Scientist: The target is an RNA polymerase sigma-70 region 2 domain-containing protein from a Clostridiaceae bacterium.

Its sequence, possibly a single domain, is: MNEREGQLLKMARNGNVKAFEELTAPHQRIVYNYLLLNCADEYEACRLSQDVFVRVFEMLISDAVDGDLFTCIYRTADEVRRQKAGASRMIS

The starting nanobody is: DVQLQASGGGSVQAGGSLRLSCVASQNISLLPGIGWYRQVPGSQRERVALITRTIIIAAGSVEGRFTISRDNAKNSIYLQMNNLKPEDSAVYYCRAKSGGTYWGQGTQVTVSS

Predicted structure:
């Protein structure tokens, strides 16, 4: 991790949303596209993607991220995808 | 600066239940996260359960057996511990995150087989 990323992580852990957004920016489109595969439209995919990053941010500021932050992002994205898939199956 | 008072520990046989309580000196609805940690001698404190503004997180080892809840009117969180196992024996700490990290005093939980 380079010095800038280390500074952004420290700021994000202290509740700085802009630092968190800058730190996670390279991953946001990837998560969005991953979720879109299970969504009816882009609005739903955008909402679920926001939910992923809100969950990750809340975990980060509460010292609840186990291991690497970016691994946490993708695990959380998969959880959100599975919950969406499970909810659809139960409704049908 | 957050002061936390944890209570409700004790001794029970395996399969029993206990309920831990933690009262905060500040409005807990304003805290980014508050929860329970536990420690056995010689180990680091481990997260048991956490409530944030948006989610509840529980450790895999206690999932389905422990339930964290919040009562904003009483400025308190609770940990309902069911189907207790000897490996749940530890000192349990309430922790709040509010810029800094704040710990309550521990409450001992002892589960005998």
């Amino acid at each position: 991790m380079n010095e800038r990323e280390g500074q952004l992580l420290k700021m994000a852990r202290n509740g700085n949303v802009k630092a968190f957004e800058e730190l996670t920016a390279p991953h946001q489109r990837i998560v969005y596209n991953y979720l879109l595969l299970n969504c009816a439209d882009e609005y739903e995919a955008c909402r679920l993607s926001q939910d992923v990053f809100v969950r990750v941010f809340e975990m980060l500021i509460s010292d609840a991220v186990d291991g690497d932050l970016f691994t946490c992002i993708y695990r959380t994205a998969d959880e959100v995808r599975r919950q969406k898939a499970g909810a659809s199956r139960m409704i049908s | 600066d957050v002061q936390l008072q944890a209570s409700g520990g004790g001794s029970v046989q395996a399969g029993g239940s206990l309920r831990l309580s933690c009262v905060a000196s500040q409005n807990i609805s304003l805290l980014p996260g508050i929860g329970w940690y536990r420690q056995v001698p010689g180990s680091q404190r481990e997260r048991v359960a956490l409530i944030t503004r948006t989610i509840i997180i529980a450790a895999g080892s206690v999932e389905g057996r422990f339930t964290i809840s919040r009562d904003n009117a009483k400025n308190s969180i609770y940990l309902q511990m069911n189907n207790l196992k000897p490996e749940d024996s530890a000192v349990y700490y309430c922790r709040a995150k509010s810029g800094g990290t704040y710990w309550g005093q521990g409450t001992q939980v002892t589960v005998s087989s």

How does it sit on the target?

Colleague: It has no reliable placement. All structures and outcomes here are computed, from evaluating the interfaces of predicted complexes, and none is measured. Residues are numbered sequentially along each chain, without an antibody numbering scheme.

Scientist: What happens with lysine in place of Arg53 and valine in place of Ile55, in the binder's CDR2?

Colleague: Predicted affinity rises, and this variant becomes the baseline. A defined pose emerges, with Val55 against the target's helical Arg55 and Met59, and Lys53 just grazing its Glu58. Valine plausibly suits the nonpolar parts of those side chains, but either substitution could be responsible.

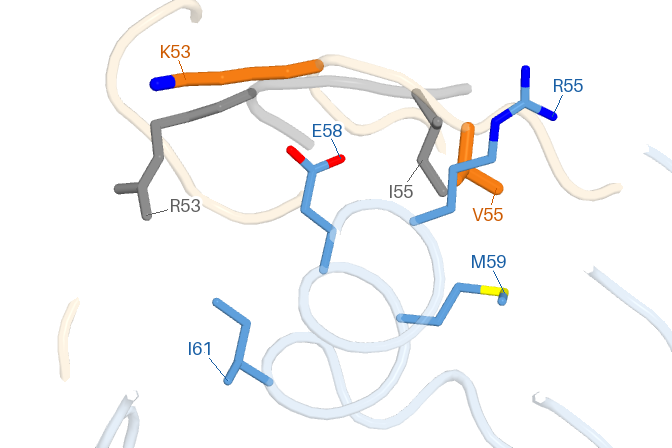
Lys53 and Val55 near the target's Arg55, Glu58 and Met59, with old side chains gray, new ones orange and target residues blue. Here and below, any dashes link polar atoms that lie close in one sampled model; the text goes by what most predictions agree on, which may be fewer bonds.

Scientist: And isoleucine in place of Leu50, also in CDR2?

Colleague: That is predicted to diminish binding. Leu50 rests on the target's Ser62, whereas the variant has no dependable pose. Both residues are hydrophobic, so branching nearer the backbone may be the problem.

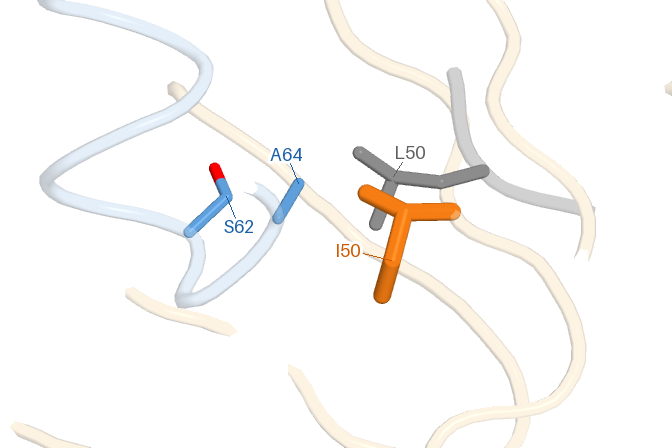
Isoleucine replacing Leu50, beside the target's Ser62 and Ala64.

Scientist: What about tyrosine in place of Thr52 in that loop?

Colleague: Predicted affinity falls sharply. Thr52 nestles against the target's Glu58 and hydrogen-bonds to it. With tyrosine the pose becomes uncertain, perhaps because the ring is too bulky and carries its hydroxyl too far out.

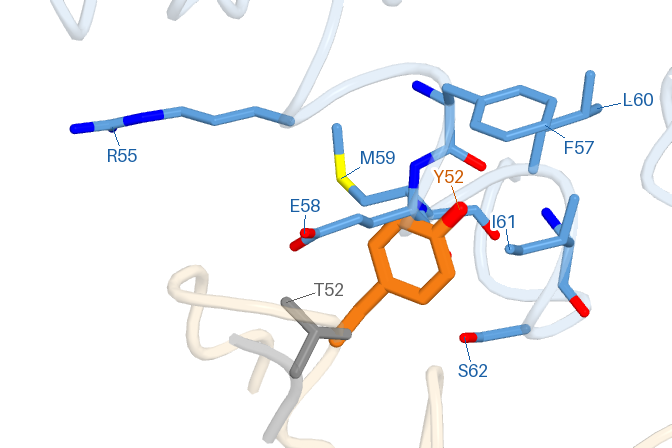
Tyrosine replacing Thr52, overlaid on the baseline pose near the target's Glu58, Met59 and Ser62.

Scientist: Suppose we put arginine in place of Lys53 and glycine in place of Val55.

Colleague: That variant is predicted to bind worse, with no clear placement. Glycine has no side chain to lay against the target's Arg55 and Met59, and may loosen the loop. Lys53 makes little contact, though arginine's return could matter too.

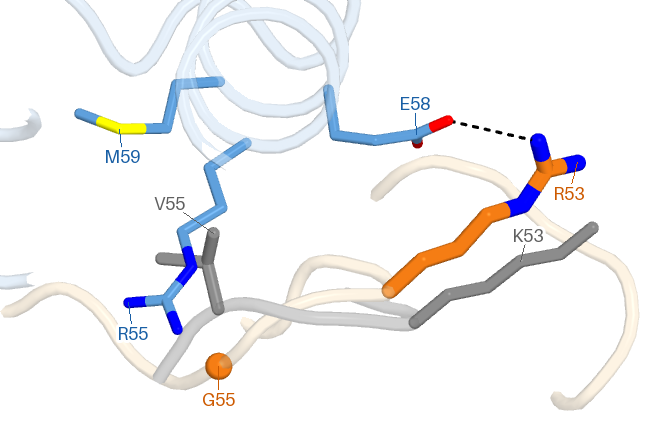
Arg53 and Gly55 with the target's Arg55, Glu58 and Met59.

Scientist: How about valine in place of Thr52 and glutamine in place of Thr54?

Colleague: The pair is computed to be strongly unfavorable. Both threonines hydrogen-bond to the target's Glu58, and the variant has no settled pose. Valine keeps threonine's shape without its hydroxyl, while glutamine is longer, so either could disrupt that bonding.

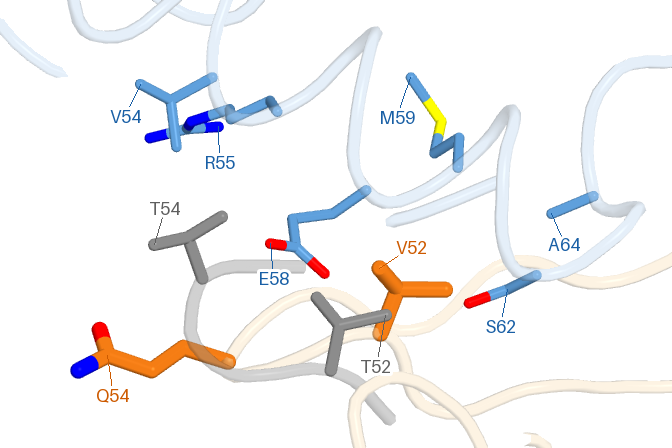
Val52 and Gln54 near the target's Arg55, Glu58 and Met59.

Scientist: Over in CDR1, what does serine in place of Pro32 do?

Colleague: Predicted affinity is essentially unchanged, and the baseline keeps proline. Either residue touches the target's Ile61 and makes a backbone hydrogen bond to its Ser62, so the proline ring seems dispensable.

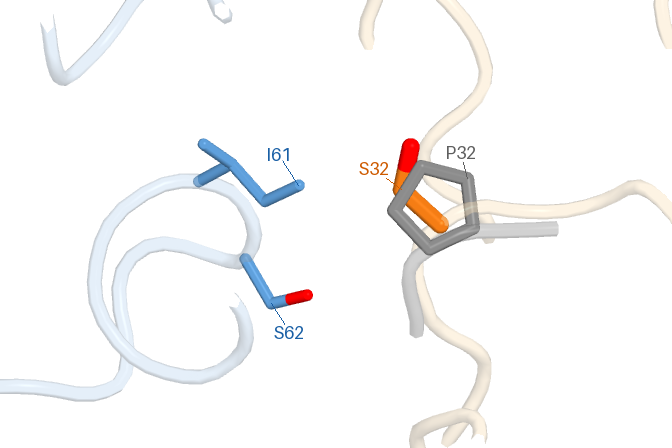
Serine replacing Pro32, beside the target's Ile61 and Ser62.

Scientist: And asparagine in place of Leu50, with lysine in place of Arg95 in CDR3?

Colleague: Together they are predicted to diminish binding greatly, and the placement becomes unreliable. In the baseline, Leu50 leans on the target's Ser62, while Arg95 hydrogen-bonds to that serine's backbone and forms a salt bridge with the target's Asp63. Asparagine offers less nonpolar surface and lysine fewer ways to hydrogen-bond; both may contribute.

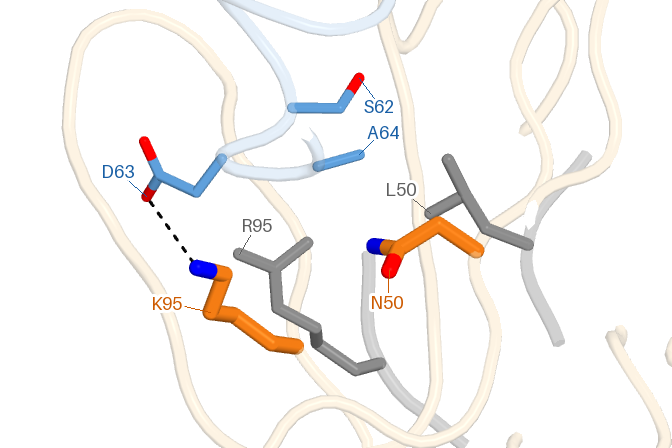
Asn50 and Lys95 with the target's Ser62, Asp63 and Ala64.

Scientist: What of glutamine in place of Thr52 and glutamate in place of Val55?

Colleague: This variant is predicted to bind far worse, without a trustworthy pose. Glutamine may be too long to reproduce threonine's bond to the target's Glu58. Glutamate also brings negative charge near that acid, where valine lies against the target's Arg55 and Met59.

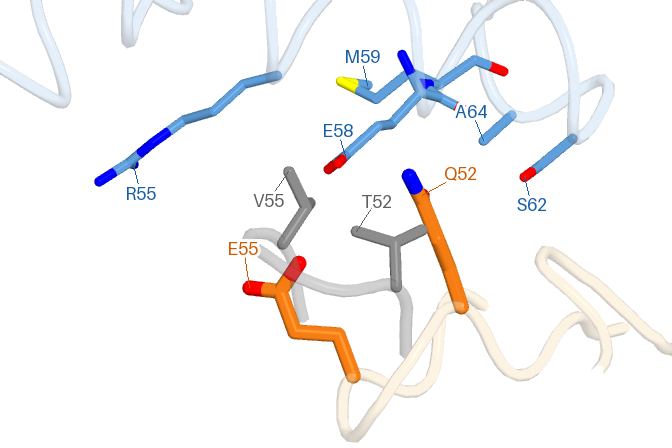
Gln52 and Glu55 near the target's Arg55, Glu58 and Met59.

Scientist: What about aspartate in place of Thr54?

Colleague: It is predicted to boost binding, and joins the baseline. Asp54 keeps the packing and backbone hydrogen bond with the target's Glu58, but trades threonine's side-chain bond for a nearby like charge, which hardly explains a gain. Elsewhere, the binder's Gly33 gains a backbone hydrogen bond to the target's Ser62, and Leu50 reaches its Ala64, so the loops may seat better.

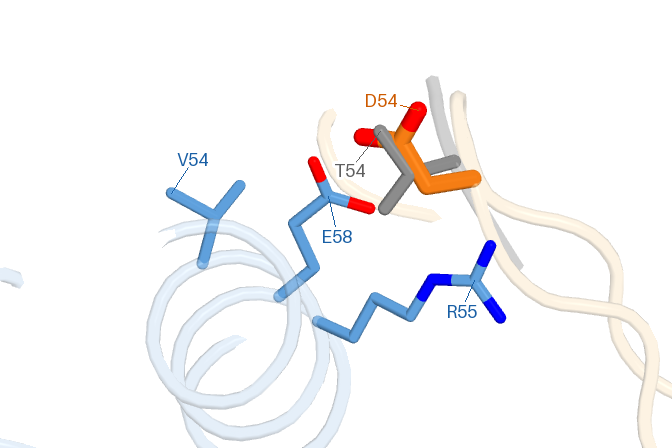
Aspartate replacing Thr54, with the target's Val54, Arg55 and Glu58.

Scientist: And lysine in place of both Val55 and Arg95?

Colleague: Predicted affinity falls steeply. Lys55 holds no lasting contact, possibly repelled by the target's Arg55. Lys95 keeps the salt bridge to the target's Asp63 but loses the bond to its Ser62 backbone. The interface also rearranges: the binder's Pro32 and Gly33 lose their backbone bonds to Ser62, and Arg47 leaves the target's Ala64. New contacts, including a hydrogen bond from the binder's Tyr37 to Asp63, apparently do not compensate.

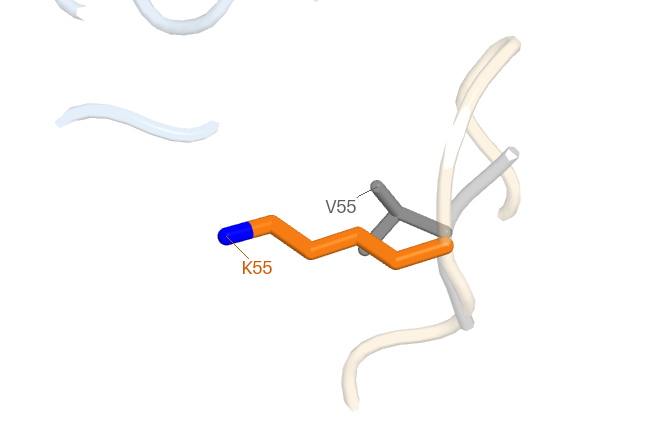
Lysine replacing Val55, with the earlier binder overlaid on the new pose and no target residue close enough to draw.

Scientist: How do lysine in place of Leu50 and asparagine in place of Thr52 fare?

Colleague: They are computed to be highly unfavorable, leaving the pose unresolved. Lysine puts a charge where leucine covers the target's Ser62 and Ala64, and asparagine may not match threonine's geometry against its Glu58.

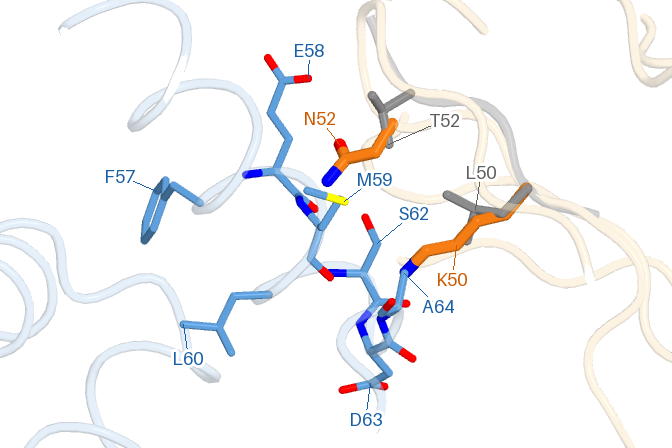
Lys50 and Asn52 overlaid on the baseline pose, near the target's Glu58, Ser62 and Ala64.

Scientist: What about just glutamate in place of Leu50?

Colleague: Predicted affinity falls a long way, and no convincing pose remains. Covering the target's Ser62 and Ala64 as leucine does would probably strip water from the carboxylate, and the target's Asp63 may repel it.

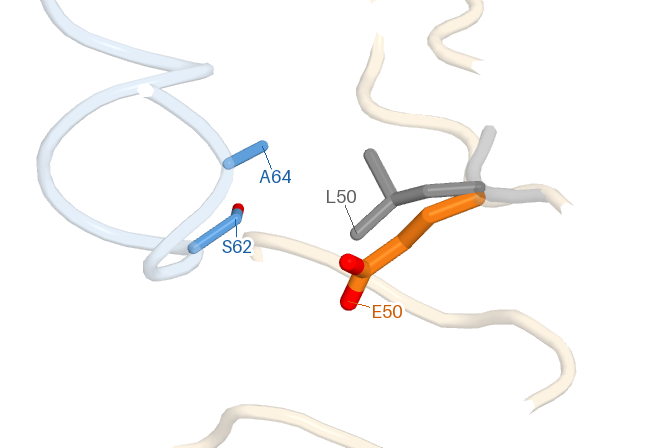
Glutamate replacing Leu50, overlaid on the baseline pose by the target's Ser62 and Ala64.

Scientist: And serine in place of both Ile57, in CDR2, and Arg95?

Colleague: That is predicted to diminish binding severely, with no firm placement. Serine is too small to mimic Ile57's hydrophobic contact with the target's Met59, and cannot make Arg95's salt bridge to its Asp63. Either loss might suffice.

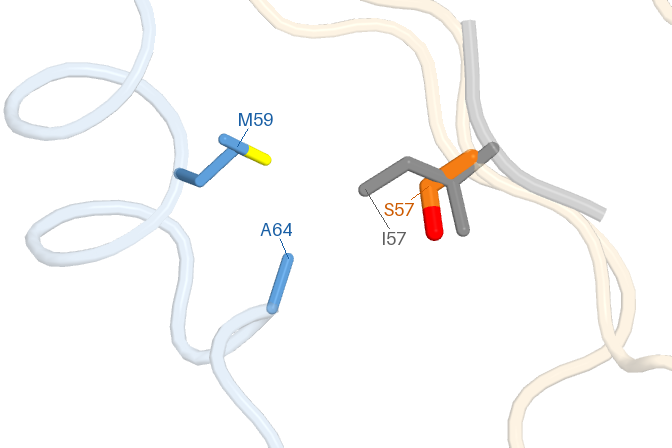
Serine replacing Ile57, overlaid on the baseline pose near the target's Met59 and Ala64.

Scientist: What happens with glutamine in place of Pro32 and glutamate in place of Val55?

Colleague: The variant is predicted to bind much worse. Pro32's contacts with the target's Ile61 and Ser62, and Val55's with its Arg55 and Met59, give way to an uncertain pose. Position 32 tolerates serine, so I suspect the glutamate, though it never appears alone.

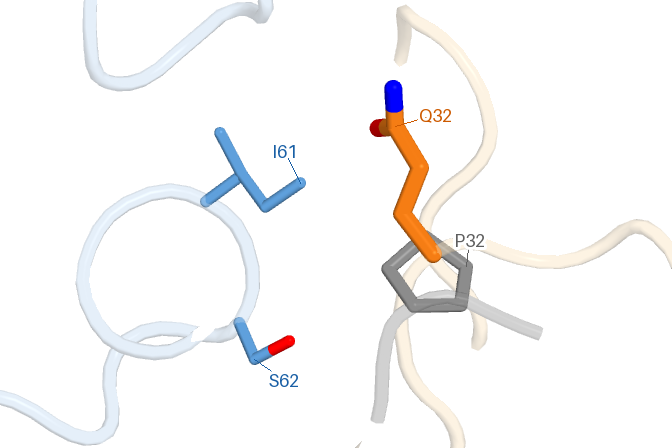
Glutamine replacing Pro32, beside the target's Ile61 and Ser62.

Scientist: How about tyrosine in place of Pro32 and tryptophan in place of Leu50?

Colleague: The combination is computed to be favorable, and both enter the baseline. Tyr32 lies against the target's Ile61 and Ser62, without proline's backbone bond. Trp50 covers the target's Ser62 and Ala64 as leucine does, and adds a hydrogen bond to that serine. The binder's Gly33 and Arg95 lose their bonds to Ser62, and its Lys97 loses a salt bridge to Asp63. Broader aromatic packing may outweigh those losses, though neither ring can be credited separately.

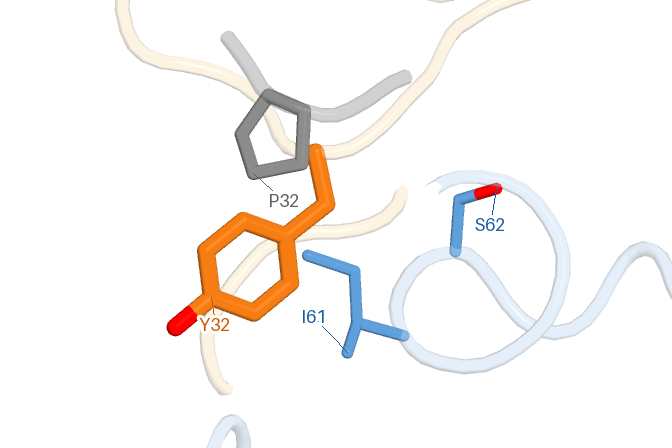
Tyrosine replacing Pro32, with the target's Ile61 and Ser62.

Scientist: And leucine in place of Ile57 with valine in place of Ala58, in CDR2?

Colleague: Predicted affinity rises, so both carry forward. Leu57 meets the target's Met59 as isoleucine does, and neither alanine nor valine at 58 makes steady contact. The contacts leave this gain unexplained.

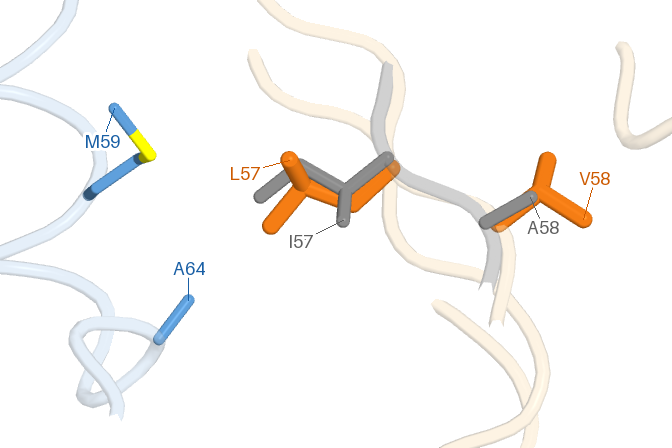
Leu57 and Val58 with the target's Met59 and Ala64.

Scientist: What does arginine in place of Trp50 do?

Colleague: It is computed to be very unfavorable, and the pose is no longer dependable. Arginine can donate hydrogen bonds too, but a flexible, charged chain seems a poor substitute for the ring over the target's Ser62 and Ala64.

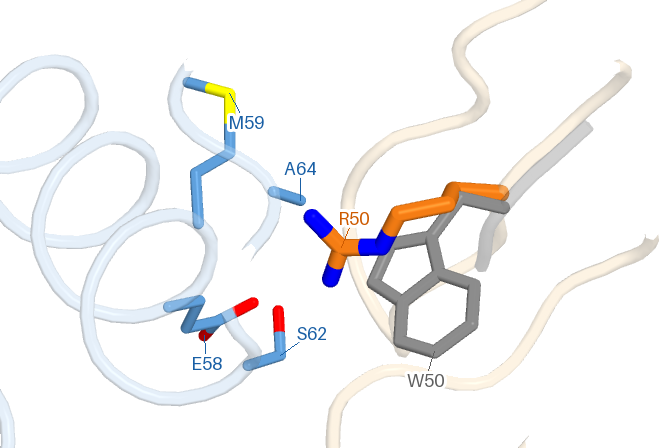
Arginine replacing Trp50, overlaid on the baseline pose near the target's Glu58, Ser62 and Ala64.

Scientist: And serine in place of both Asp54 and Val55?

Colleague: Predicted affinity holds about level, so the baseline stays. Ser54 keeps the backbone bond to the target's Glu58, adds a side-chain bond and removes the like charge, but packs less. Ser55 only brushes the target's Arg55 and Glu58, giving up valine's contact with Met59. Gains and losses may cancel.

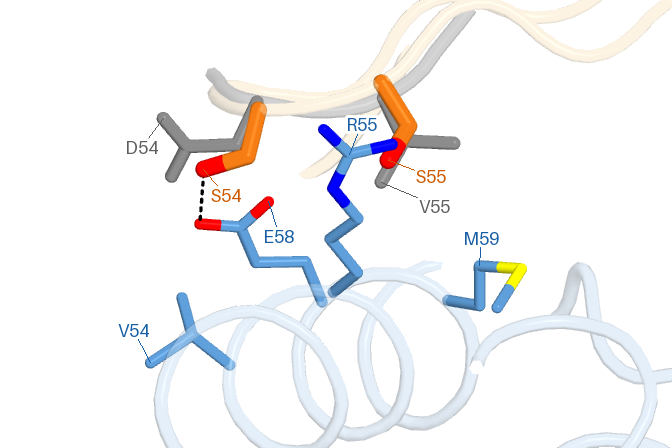
Ser54 and Ser55 near the target's Arg55, Glu58 and Met59.

Scientist: Which design is best overall?

Colleague: The one with Tyr32, Trp50, Lys53, Asp54, Val55, Leu57 and Val58. It is predicted to bind far better than the start, with a confidently modelled interface.

Its sequence is: DVQLQASGGGSVQAGGSLRLSCVASQNISLLYGIGWYRQVPGSQRERVAWITKDVILVAGSVEGRFTISRDNAKNSIYLQMNNLKPEDSAVYYCRAKSGGTYWGQGTQVTVSS

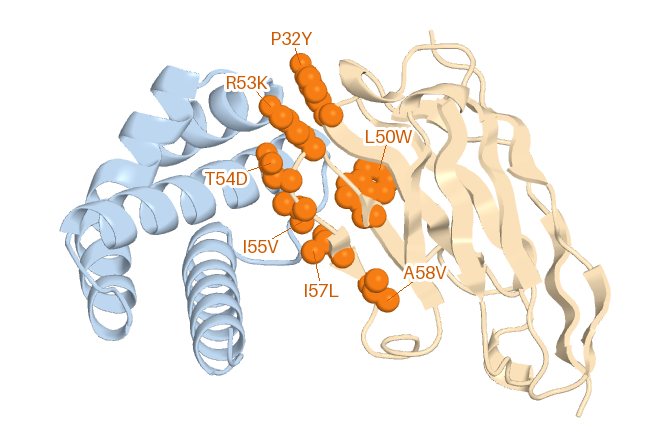
The whole final complex, with the target pale blue, the binder pale orange and side chains that differ from the start as orange spheres.

Scientist: So what does this target want from a binder?

Colleague: The predictions favor a binder that covers the end of the target's helix, from Arg55 to Ser62, and the loop beyond. CDR2 supplies much of the contact. The target's Glu58 takes hydrogen bonds from Thr52 and the backbone of a small polar residue at 54. Its Met59 meets aliphatic side chains at 55 and 57, although serine at 55 is tolerated alongside Ser54. Its Ile61, Ser62 and Ala64 suit the aromatic pair Tyr32 and Trp50. The loop's acids meet positive charges, Asp63 pairing with the binder's Arg95 and Asp66 with framework Arg47, while Lys97 rests against Ser62 and Asp63.

The predictions argue against charge or isoleucine at binder position 50, and against replacing Thr52. Charge or glycine at 55 and the loss of Arg95 also look best avoided, though that evidence comes only from paired substitutions.